Client: The target is a YceI family protein from Leptospira, and its sequence is: MNYKNRKFLLRNSFLILLALGITSRQAAENKTVLPKLKISEGKVLFRSEAPQEEIYGSGSSVSGEVDPQTGSVQIFIDIRDYKTGNHLRDAHMHENYLESDLFPKASFVGKISSYDPQSGKVAALGTFQFHGQQKENFKIEGILSPENRKFRLTSSFFILLEDYKIEIPKLLIFKLNNKVEVKTDFLLEPSE
The binder is a 63-residue minibinder, and its starting sequence is: MSEEEFNEFKREYEAAFKMMDRMGFSKEEQKNYFEEWLSGLREAGEEELAEWLYEKYREKFGV

Modelled complex:
Amino acid sequence: MNYKNRKFLLRNSFLILLALGITSRQAAENKTVLPKLKISEGKVLFRSEAPQEEIYGSGSSVSGEVDPQTGSVQIFIDIRDYKTGNHLRDAHMHENYLESDLFPKASFVGKISSYDPQSGKVAALGTFQFHGQQKENFKIEGILSPENRKFRLTSSFFILLEDYKIEIPKLLIFKLNNKVEVKTDFLLEPSE
Amino acid sequence: MSEEEFNEFKREYEAAFKMMDRMGFSKEEQKNYFEEWLSGLREAGEEELAEWLYEKYREKFGV
Repeated sequence: MNYKNRKFLLRNSFLILLALGITSRQAAENKTVLPKLKISEGKVLFRSEAPQEEIYGSGSSVSGEVDPQTGSVQIFIDIRDYKTGNHLRDAHMHENYLESDLFPKASFVGKISSYDPQSGKVAALGTFQFHGQQKENFKIEGILSPENRKFRLTSSFFILLEDYKIEIPKLLIFKLNNKVEVKTDFLLEPSE
Repeated sequence: MSEEEFNEFKREYEAAFKMMDRMGFSKEEQKNYFEEWLSGLREAGEEELAEWLYEKYREKFGV
């Protein structure tokens, strides 16, 4: 709890303090600056299912921060790390669809819009950038849970490849699922 | 592939399986990821890694 409960303890910030083991007394007596949380480990899985081509892939290149004082979220992914288990398919994907040499990064920059500490349900609203395009007012929902003085943030969302000007071959237009499921699992640690 | 590269792939796959467990992936979802990755490794000629991955599949799903 913040002594000026109202100056610096947003509802979300207070709950993060409890997960970090910071007592409300400590927060109130010594104007505590809430530490930023940095992604220390991450895994992303992606899936695109279509009758003629199924793609299951993963990557671990992720960085970012969550600032509990402002609710800000910044997450960055190096697309070039992402793979499907077959070098020829990966090379084709990066060269012909993702154009990873031109657009090596994806990002989400936004703010936490809601958090229920009892369930861990969290939502963030921001701008998602991918393949040189951006989509504003992008909502991501997930679970933010305490884990041994750290946090684990998981999420699940969909992207539509056409929203990011990724070409889908005309031959497959009736049968290719434009929708890609993305699932994430990030470990967040207090940064110094 | 070098022993160091081989061990890195093992760690990456193991992290993915831990993620699937933490996020409550269904048995079918996990098998789909696993079987597609196995298929890709075999097509690319990575038989030693594919055999290791298949053994993890058997351990996980009781096959």
Where does the binder sit?

Consultant: Its two helices lie on a strand-rich face of the target that mixes charge with grease. In helix 1, E12 pairs with the target's K43, M19, M20 and M23 cover L45, K183 and T154, and R22 pairs with D185. In helix 2, Y33 and W37 cover L45 and Y56, E36 pairs with R89, and the end of the helix meets G85 and N86. Every structure here is modelled, and every verdict on binding rests on a computed score of the predicted interface, not on a measurement.

Client: The first step makes three edits: E12N in helix 1, and E29R and E36Q in helix 2. What happens?

Consultant: E12 has a salt bridge to the target's K43, a hydrogen bond to S60 and a backbone hydrogen bond to K43. E29 pairs with K183 but sits near E181, and E36 packs on Y56 and pairs with R89. Predicted binding is sharply reduced, so the start remains the running best. N12 keeps only the backbone bond, R29 swaps partners to E181 but crowds R47 and K183, and Q36 bonds to the backbone of Y56 and T84. The likely cost is lost charge pairing with the target's basic residues, though the three edits can't be separated.

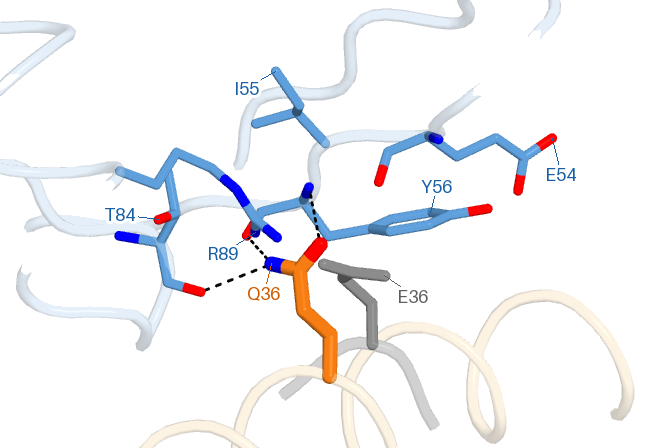
Close-up of E36Q, with the old side chain gray, the new one orange and the target's E54, I55, Y56, T84 and R89 blue. These views use one predicted model apiece and draw its polar contacts as dashes; some don't hold up in repeat predictions, and the text doesn't count them.

Client: Next come N7D in helix 1, F25M in the loop between the helices, and A44D near the end of helix 2.

Consultant: N7 and A44 have no steady contact, while F25 packs on the target's L45 and K183. The modelled interaction gets much stronger, and all three edits carry forward into the running best. M25 covers the same two residues, and D7 still touches nothing steadily. D44 now hydrogen-bonds to N86 and to the backbone of H87, and W37 also reaches G57. An acid probably suits this polar edge better than alanine, but the step doesn't isolate D44.

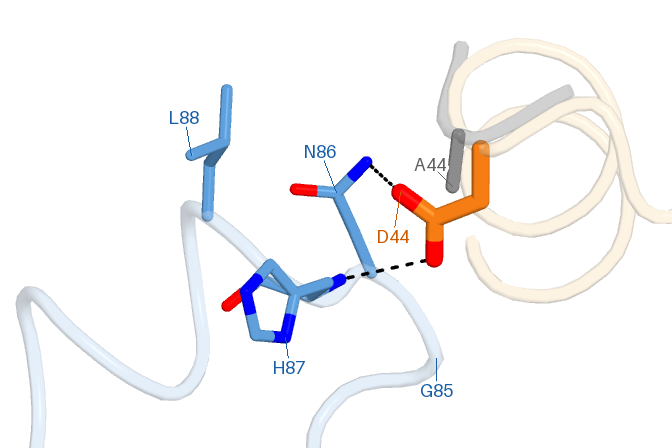
Close-up of A44D beside the target's G85, N86, H87 and L88.

Client: Then R22F in helix 1, with N32R and Y33F in helix 2?

Consultant: R22 pairs with the target's D185 while lying against R152, which has the same charge. N32 packs on Y56, and Y33 on L45 and Y56. The predicted effect is strongly negative, and the edits are dropped. The model no longer places this binder with any confidence, so there are no new contacts to read. Phenylalanine can't replace arginine's charge beside D185, which may be part of the loss.

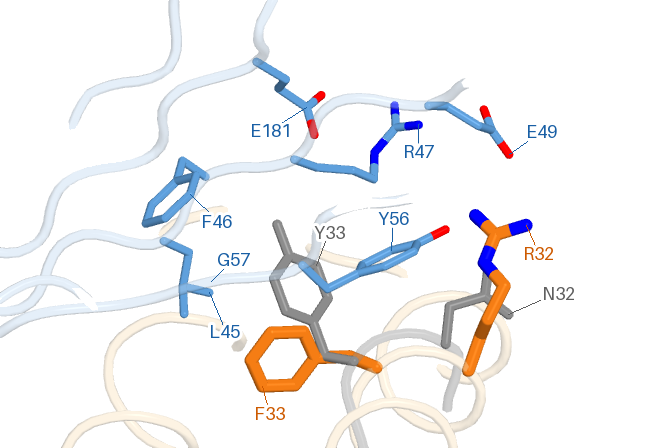
Close-up of Y33F and N32R, laid onto the earlier design's pose, with the target's L45, F46, R47, E49, Y56, G57 and E181.

Client: The next step stays in helix 2: Y33P, W37F and D44A.

Consultant: W37 packs on the target's L45, Y56, G57 and S58, and its side chain bonds to the backbone of Y56. Y33 lies beside it on L45 and Y56, and D44 holds N86 and H87. Predicted affinity is far lower, and the running best stands. No trustworthy pose comes back. Proline tends to break a helix, a plausible reason here, but the other two edits also remove polar groups.

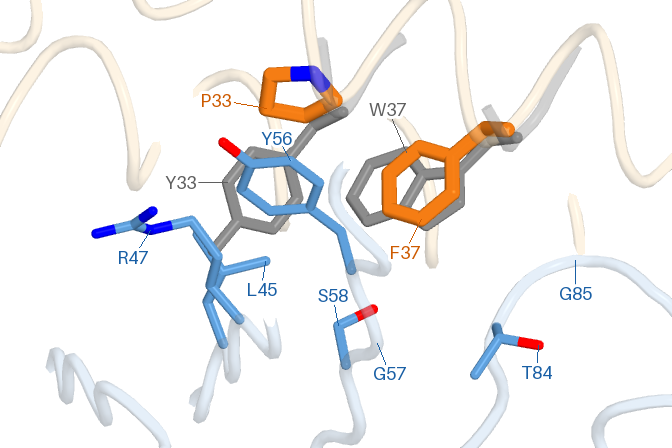
Close-up of W37F and Y33P with the target's L45, R47, Y56, G57, S58, T84 and G85.

Client: What about M19F in helix 1, with E43K and D44A in helix 2?

Consultant: M19 spreads over the target's K43, L45, K183, T184 and D185. E43 hydrogen-bonds to N86, next to D44's contacts with N86 and H87. This trio is predicted to diminish binding severely, so none of it is kept. The binding pose is lost from the model. One possible factor is the stiffer, bulkier ring at 19, in a spot a flexible methionine fills.

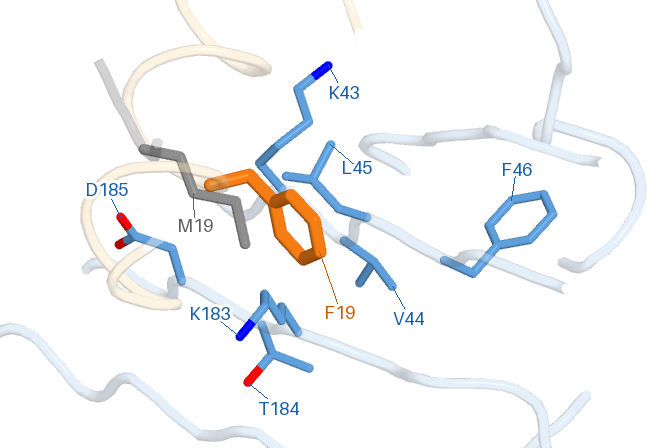
Close-up of M19F, laid onto the earlier design's pose, with the target's K43, V44, L45, F46, K183, T184 and D185.

Client: Now R22Y in helix 1, and N32F and L41S in helix 2.

Consultant: R22 has its salt bridge to the target's D185, N32 its packing on Y56, and L41 a bond between its backbone and that of G85. Predicted binding is again reduced by a wide margin, and the edits go no further. The model can't settle on a docked arrangement. Tyrosine is polar but uncharged, so it would not restore the pairing with D185; how much that matters among three edits is unclear.

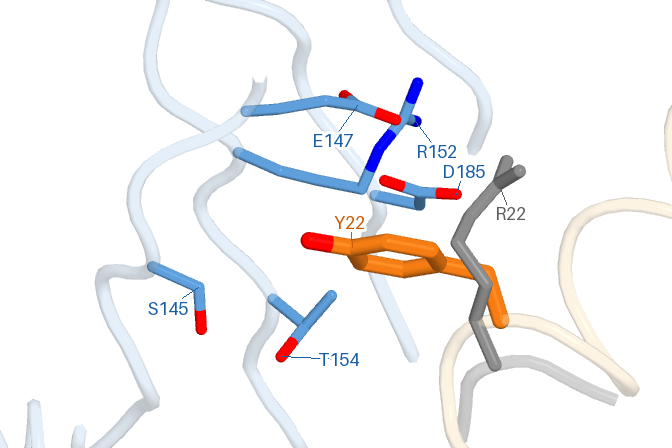
Close-up of R22Y with the target's S145, E147, R152, T154 and D185.

Client: E12Q and M20Y in helix 1, plus M25P in the loop?

Consultant: E12 pairs with the target's K43 and bonds to S60, M20 packs on L45, and M25 covers L45 and K183. The modelled interaction gets far weaker, leaving the running best unchanged. No reliable contacts remain to compare. Glutamine is close to glutamate in size but has no charge to offer K43, which may contribute.

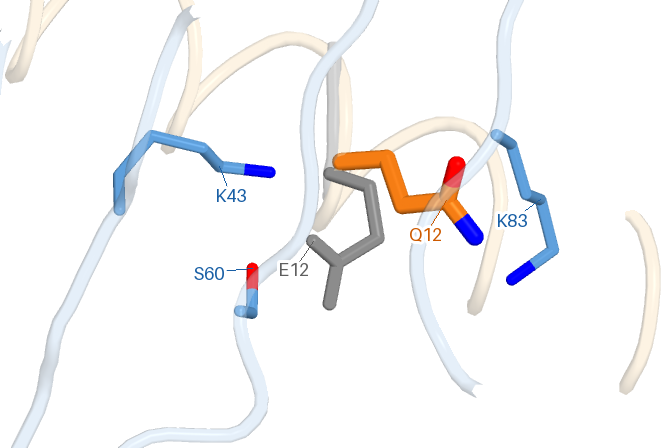
Close-up of E12Q, laid onto the earlier design's pose, with the target's K43, S60 and K83.

Client: The next step combines A16Q in helix 1, M25D in the loop and Y33A in helix 2.

Consultant: A16 only grazes the target's K43 and L45. M25 packs on L45 and K183, and Y33 on L45 and Y56. The predicted effect is heavily negative, so the trio is set aside. The model loses its grip on the interface. Alanine is too small to fill tyrosine's place over L45 and Y56, a likely part of the problem.

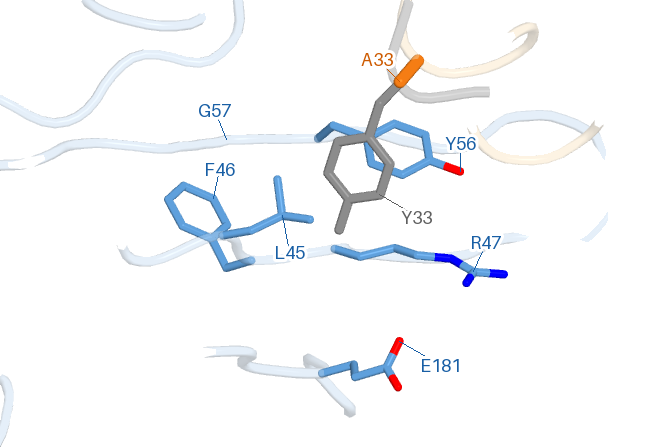
Close-up of Y33A with the target's L45, F46, R47, Y56, G57 and E181.

Client: Then three edits in helix 1: E12R, A16Y and R22S.

Consultant: E12 and R22 are the helix's charged anchors, pairing with the target's K43 and D185, while A16 lightly brushes K43 and L45. Predicted affinity drops steeply, and nothing carries forward. No dependable pose emerges. R12 would put a positive charge near the positive K43, a probable clash of charge, though A16Y and R22S may hurt too.

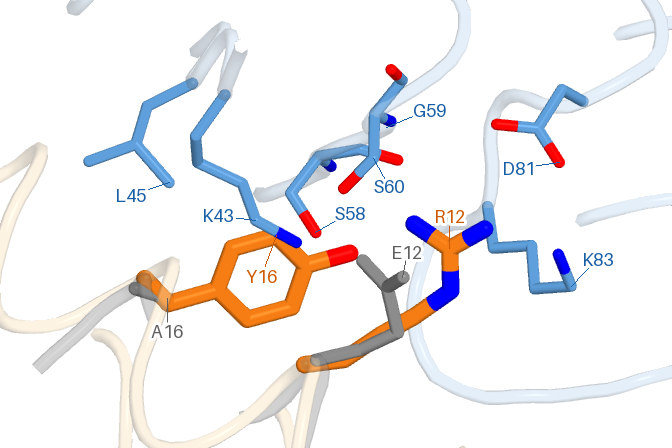
Close-up of E12R and A16Y, laid onto the earlier design's pose, with the target's K43, L45, S58, G59, S60, D81 and K83.

Client: Back to helix 2, with W37F, G40A and D44S.

Consultant: W37 packs on four target residues and bonds to the backbone of Y56. G40's backbone bonds to N86, and D44 reaches N86 and H87. This step is predicted to diminish binding greatly; the running best holds. Its interface can't be modelled with confidence. Phenylalanine keeps an aromatic ring but can't make tryptophan's hydrogen bond, which may matter here.

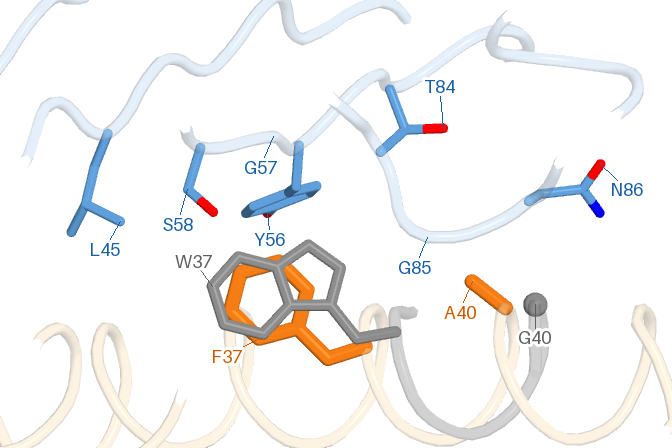
Close-up of W37F and G40A with the target's L45, Y56, G57, S58, T84, G85 and N86.

Client: R22M in helix 1, with E29F and L41I in helix 2?

Consultant: R22 pairs with the target's D185. E29 now only sits near the like-charged E181, and L41 bonds to G85 backbone to backbone. Predicted binding is much reduced, and the edits are discarded. The pose dissolves once more. Methionine has length but no charge for D185, a reasonable suspect that the step can't confirm.

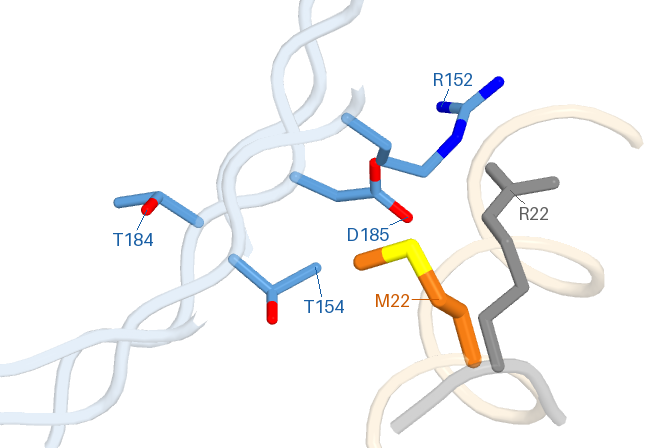
Close-up of R22M, laid onto the earlier design's pose, with the target's R152, T154, T184 and D185.

Client: Next, F9Y in helix 1, and S39A and L41N in helix 2.

Consultant: F9 packs on the target's K83, S39 has no steady contact, and L41 holds G85 through its backbone. Predicted binding is improved, plainly but less dramatically than at the second step, and all three edits join the running best. Y9 still packs on K83, A39 still touches nothing steadily, and N41 keeps the backbone bond. These contacts don't explain the gain.

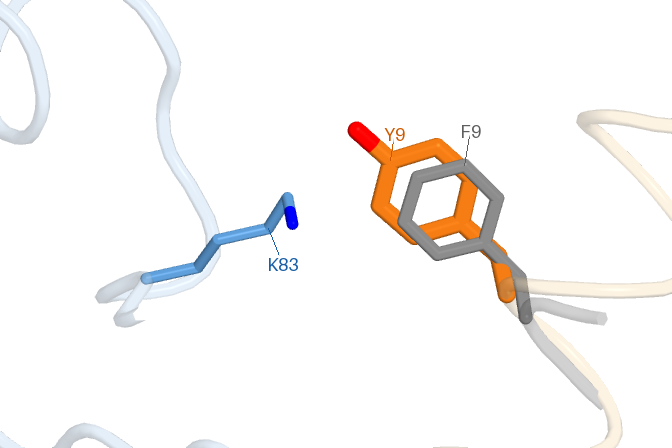
Close-up of F9Y beside the target's K83.

Client: With those in place, R22A in helix 1, and W37N and D44E in helix 2.

Consultant: R22 holds the target's D185, W37 covers L45, Y56, G57 and S58, and D44 bonds to N86 and H87. The modelled interaction gets drastically weaker, and the running best is kept. The model offers no firm docking. Alanine and asparagine are much smaller than the residues they replace, so lost coverage is likely. E44 keeps the acid's charge but is longer, and its own effect is hidden.

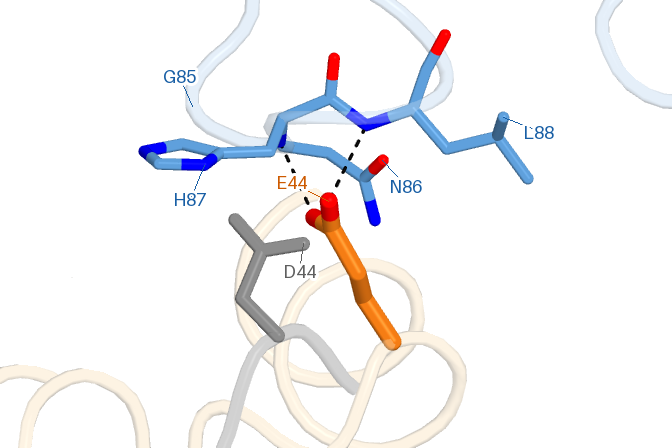
Close-up of D44E with the target's G85, N86, H87 and L88.

Client: E12A and A15N in helix 1, and N32D in helix 2?

Consultant: In the running best, E12 keeps only its backbone bond to the target's K43. A15 barely meets K43, and N32 packs on Y56. The predicted effect is negative, clearly but not extremely, so the edits are not adopted. This pose survives. N15 packs on K43, D32 pairs with R47, and E8 pairs with K83. Against that, A12 loses the backbone bond, E36 loses R89, and W37 comes off L45 and S58. The new charge pairs apparently don't make up for those losses.

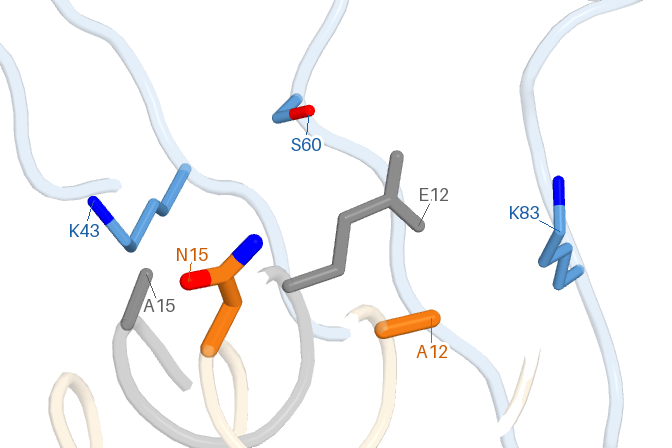
Close-up of E12A and A15N with the target's K43, S60 and K83.

Client: Then M23N in helix 1, with N32I and D44Y in helix 2.

Consultant: M23 packs on the target's T154 and K183, N32 on Y56, and D44 bonds to N86 and H87. Predicted affinity is far lower, and the running best remains. Confidence in the pose disappears. Tyrosine is bulky and uncharged where a small acid sits, one possible cause among three.

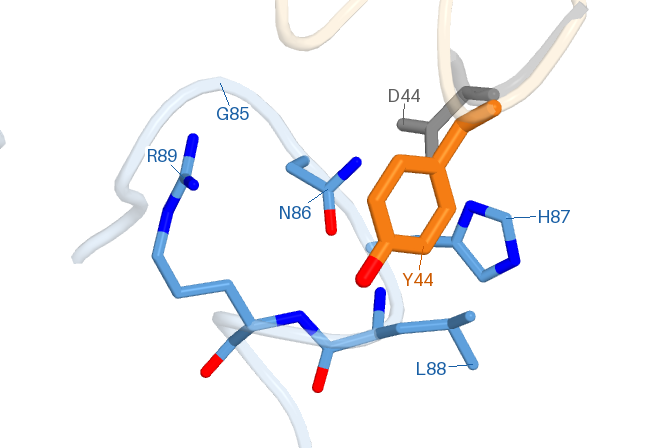
Close-up of D44Y, laid onto the earlier design's pose, with the target's G85, N86, H87, L88 and R89.

Client: What of R22K in helix 1, with Y33F and W37F in helix 2?

Consultant: R22 pairs with the target's D185, Y33 packs on L45, R47 and Y56, and W37 covers L45 through S58 and bonds to the backbone of Y56. Predicted binding is severely reduced, so all three are rejected. No credible interface is modelled. Lysine keeps the positive charge, so the two lost polar groups in helix 2 may weigh more, but that is unproven.

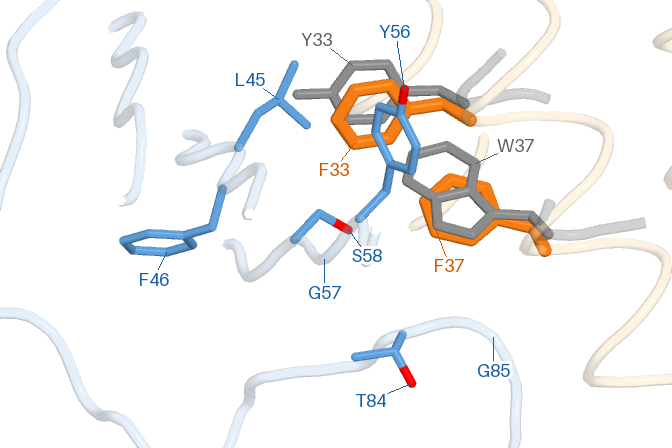
Close-up of W37F and Y33F with the target's L45, F46, Y56, G57, S58, T84 and G85.

Client: Another helix 2 step: Y33F, G40A and N41L.

Consultant: Y33 packs on the target's L45, R47 and Y56, G40's backbone bonds to N86, and N41's backbone to that of G85. The combination is predicted to diminish binding, by a moderate amount, and is not kept. F33 holds the same three contacts. A40 keeps its bond and, like L41, packs on G85. E43 gains R89, but E43 and D44 both lose their bonds to N86, and W37 leaves G57. Lost polar contact at the helix end is the likelier cause.

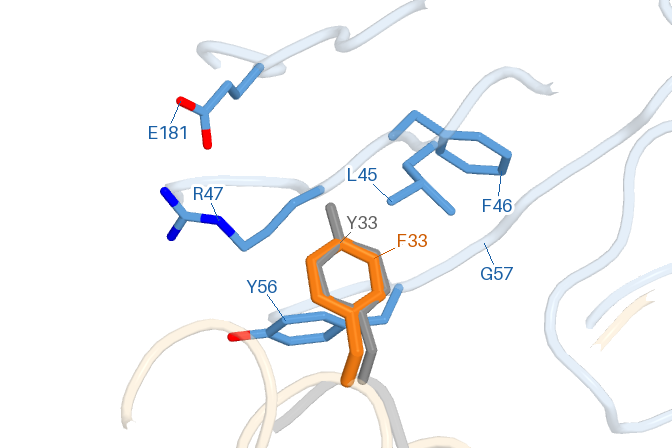
Close-up of Y33F with the target's L45, F46, R47, Y56, G57 and E181.

Client: And A15F in helix 1, with E36R and D44G in helix 2?

Consultant: A15 hardly meets the target's K43, E36 packs on Y56 and pairs with R89, and D44 holds N86 and H87. Predicted binding is reduced, plainly though not drastically, so the running best stays. F15 packs on E41, G42, K43 and D185, and R36 finds a new partner in E54. G44, with no side chain, merely grazes N86. Losing the acid at 44 probably outweighs the added contacts.

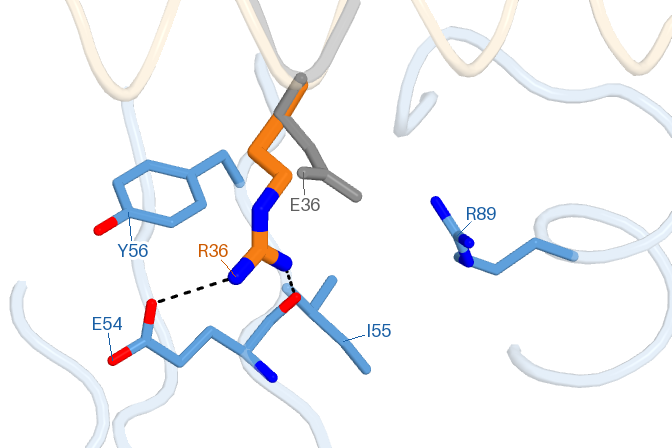
Close-up of E36R with the target's E54, I55, Y56 and R89.

Client: Which design finishes as the overall best?

Consultant: It is the start plus N7D, F25M, A44D, F9Y, S39A and L41N, predicted to bind far better than the start. Its sequence is: MSEEEFDEYKREYEAAFKMMDRMGMSKEEQKNYFEEWLAGNREDGEEELAEWLYEKYREKFGV

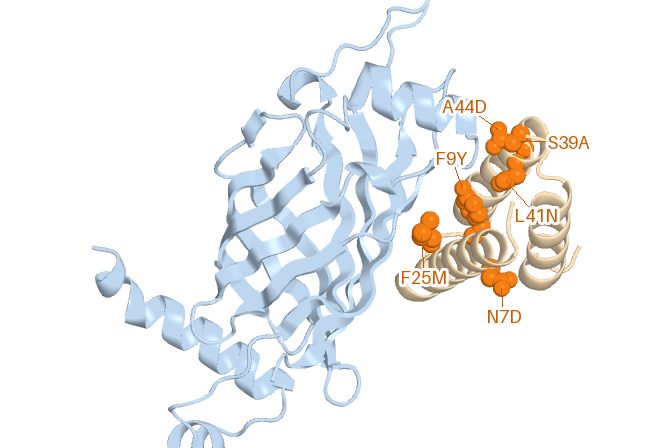
The whole final complex, target pale blue and binder pale orange, with the side chains that differ from the start as orange spheres.

Client: So what does this target want from a binder?

Consultant: The predictions favor a greasy, flexible core in helix 1, with methionines at 19, 20 and 23 over L45, K183 and T154, and another at 25 in the loop. They favor arginine at 22, facing D185: six replacements, even lysine, all sit in losing steps. In helix 2 they favor tyrosine at 33 and tryptophan at 37 over L45 and Y56, since phenylalanine loses in every step that tries it at either position.

Acids suit the basic and polar rim: E12 near K43, E36 on R89, E43 on N86, and above all D44 on N86 and H87, where alanine, serine, glutamate, tyrosine and glycine all appear in losing steps. G40 and N41 meet N86 and G85 through their backbones, and G40A loses both times. Avoid proline at 25 or 33, positive charge at 12, and trading established contacts for new ones elsewhere. Every step changes three residues at once, so these are leanings for each position, not isolated effects.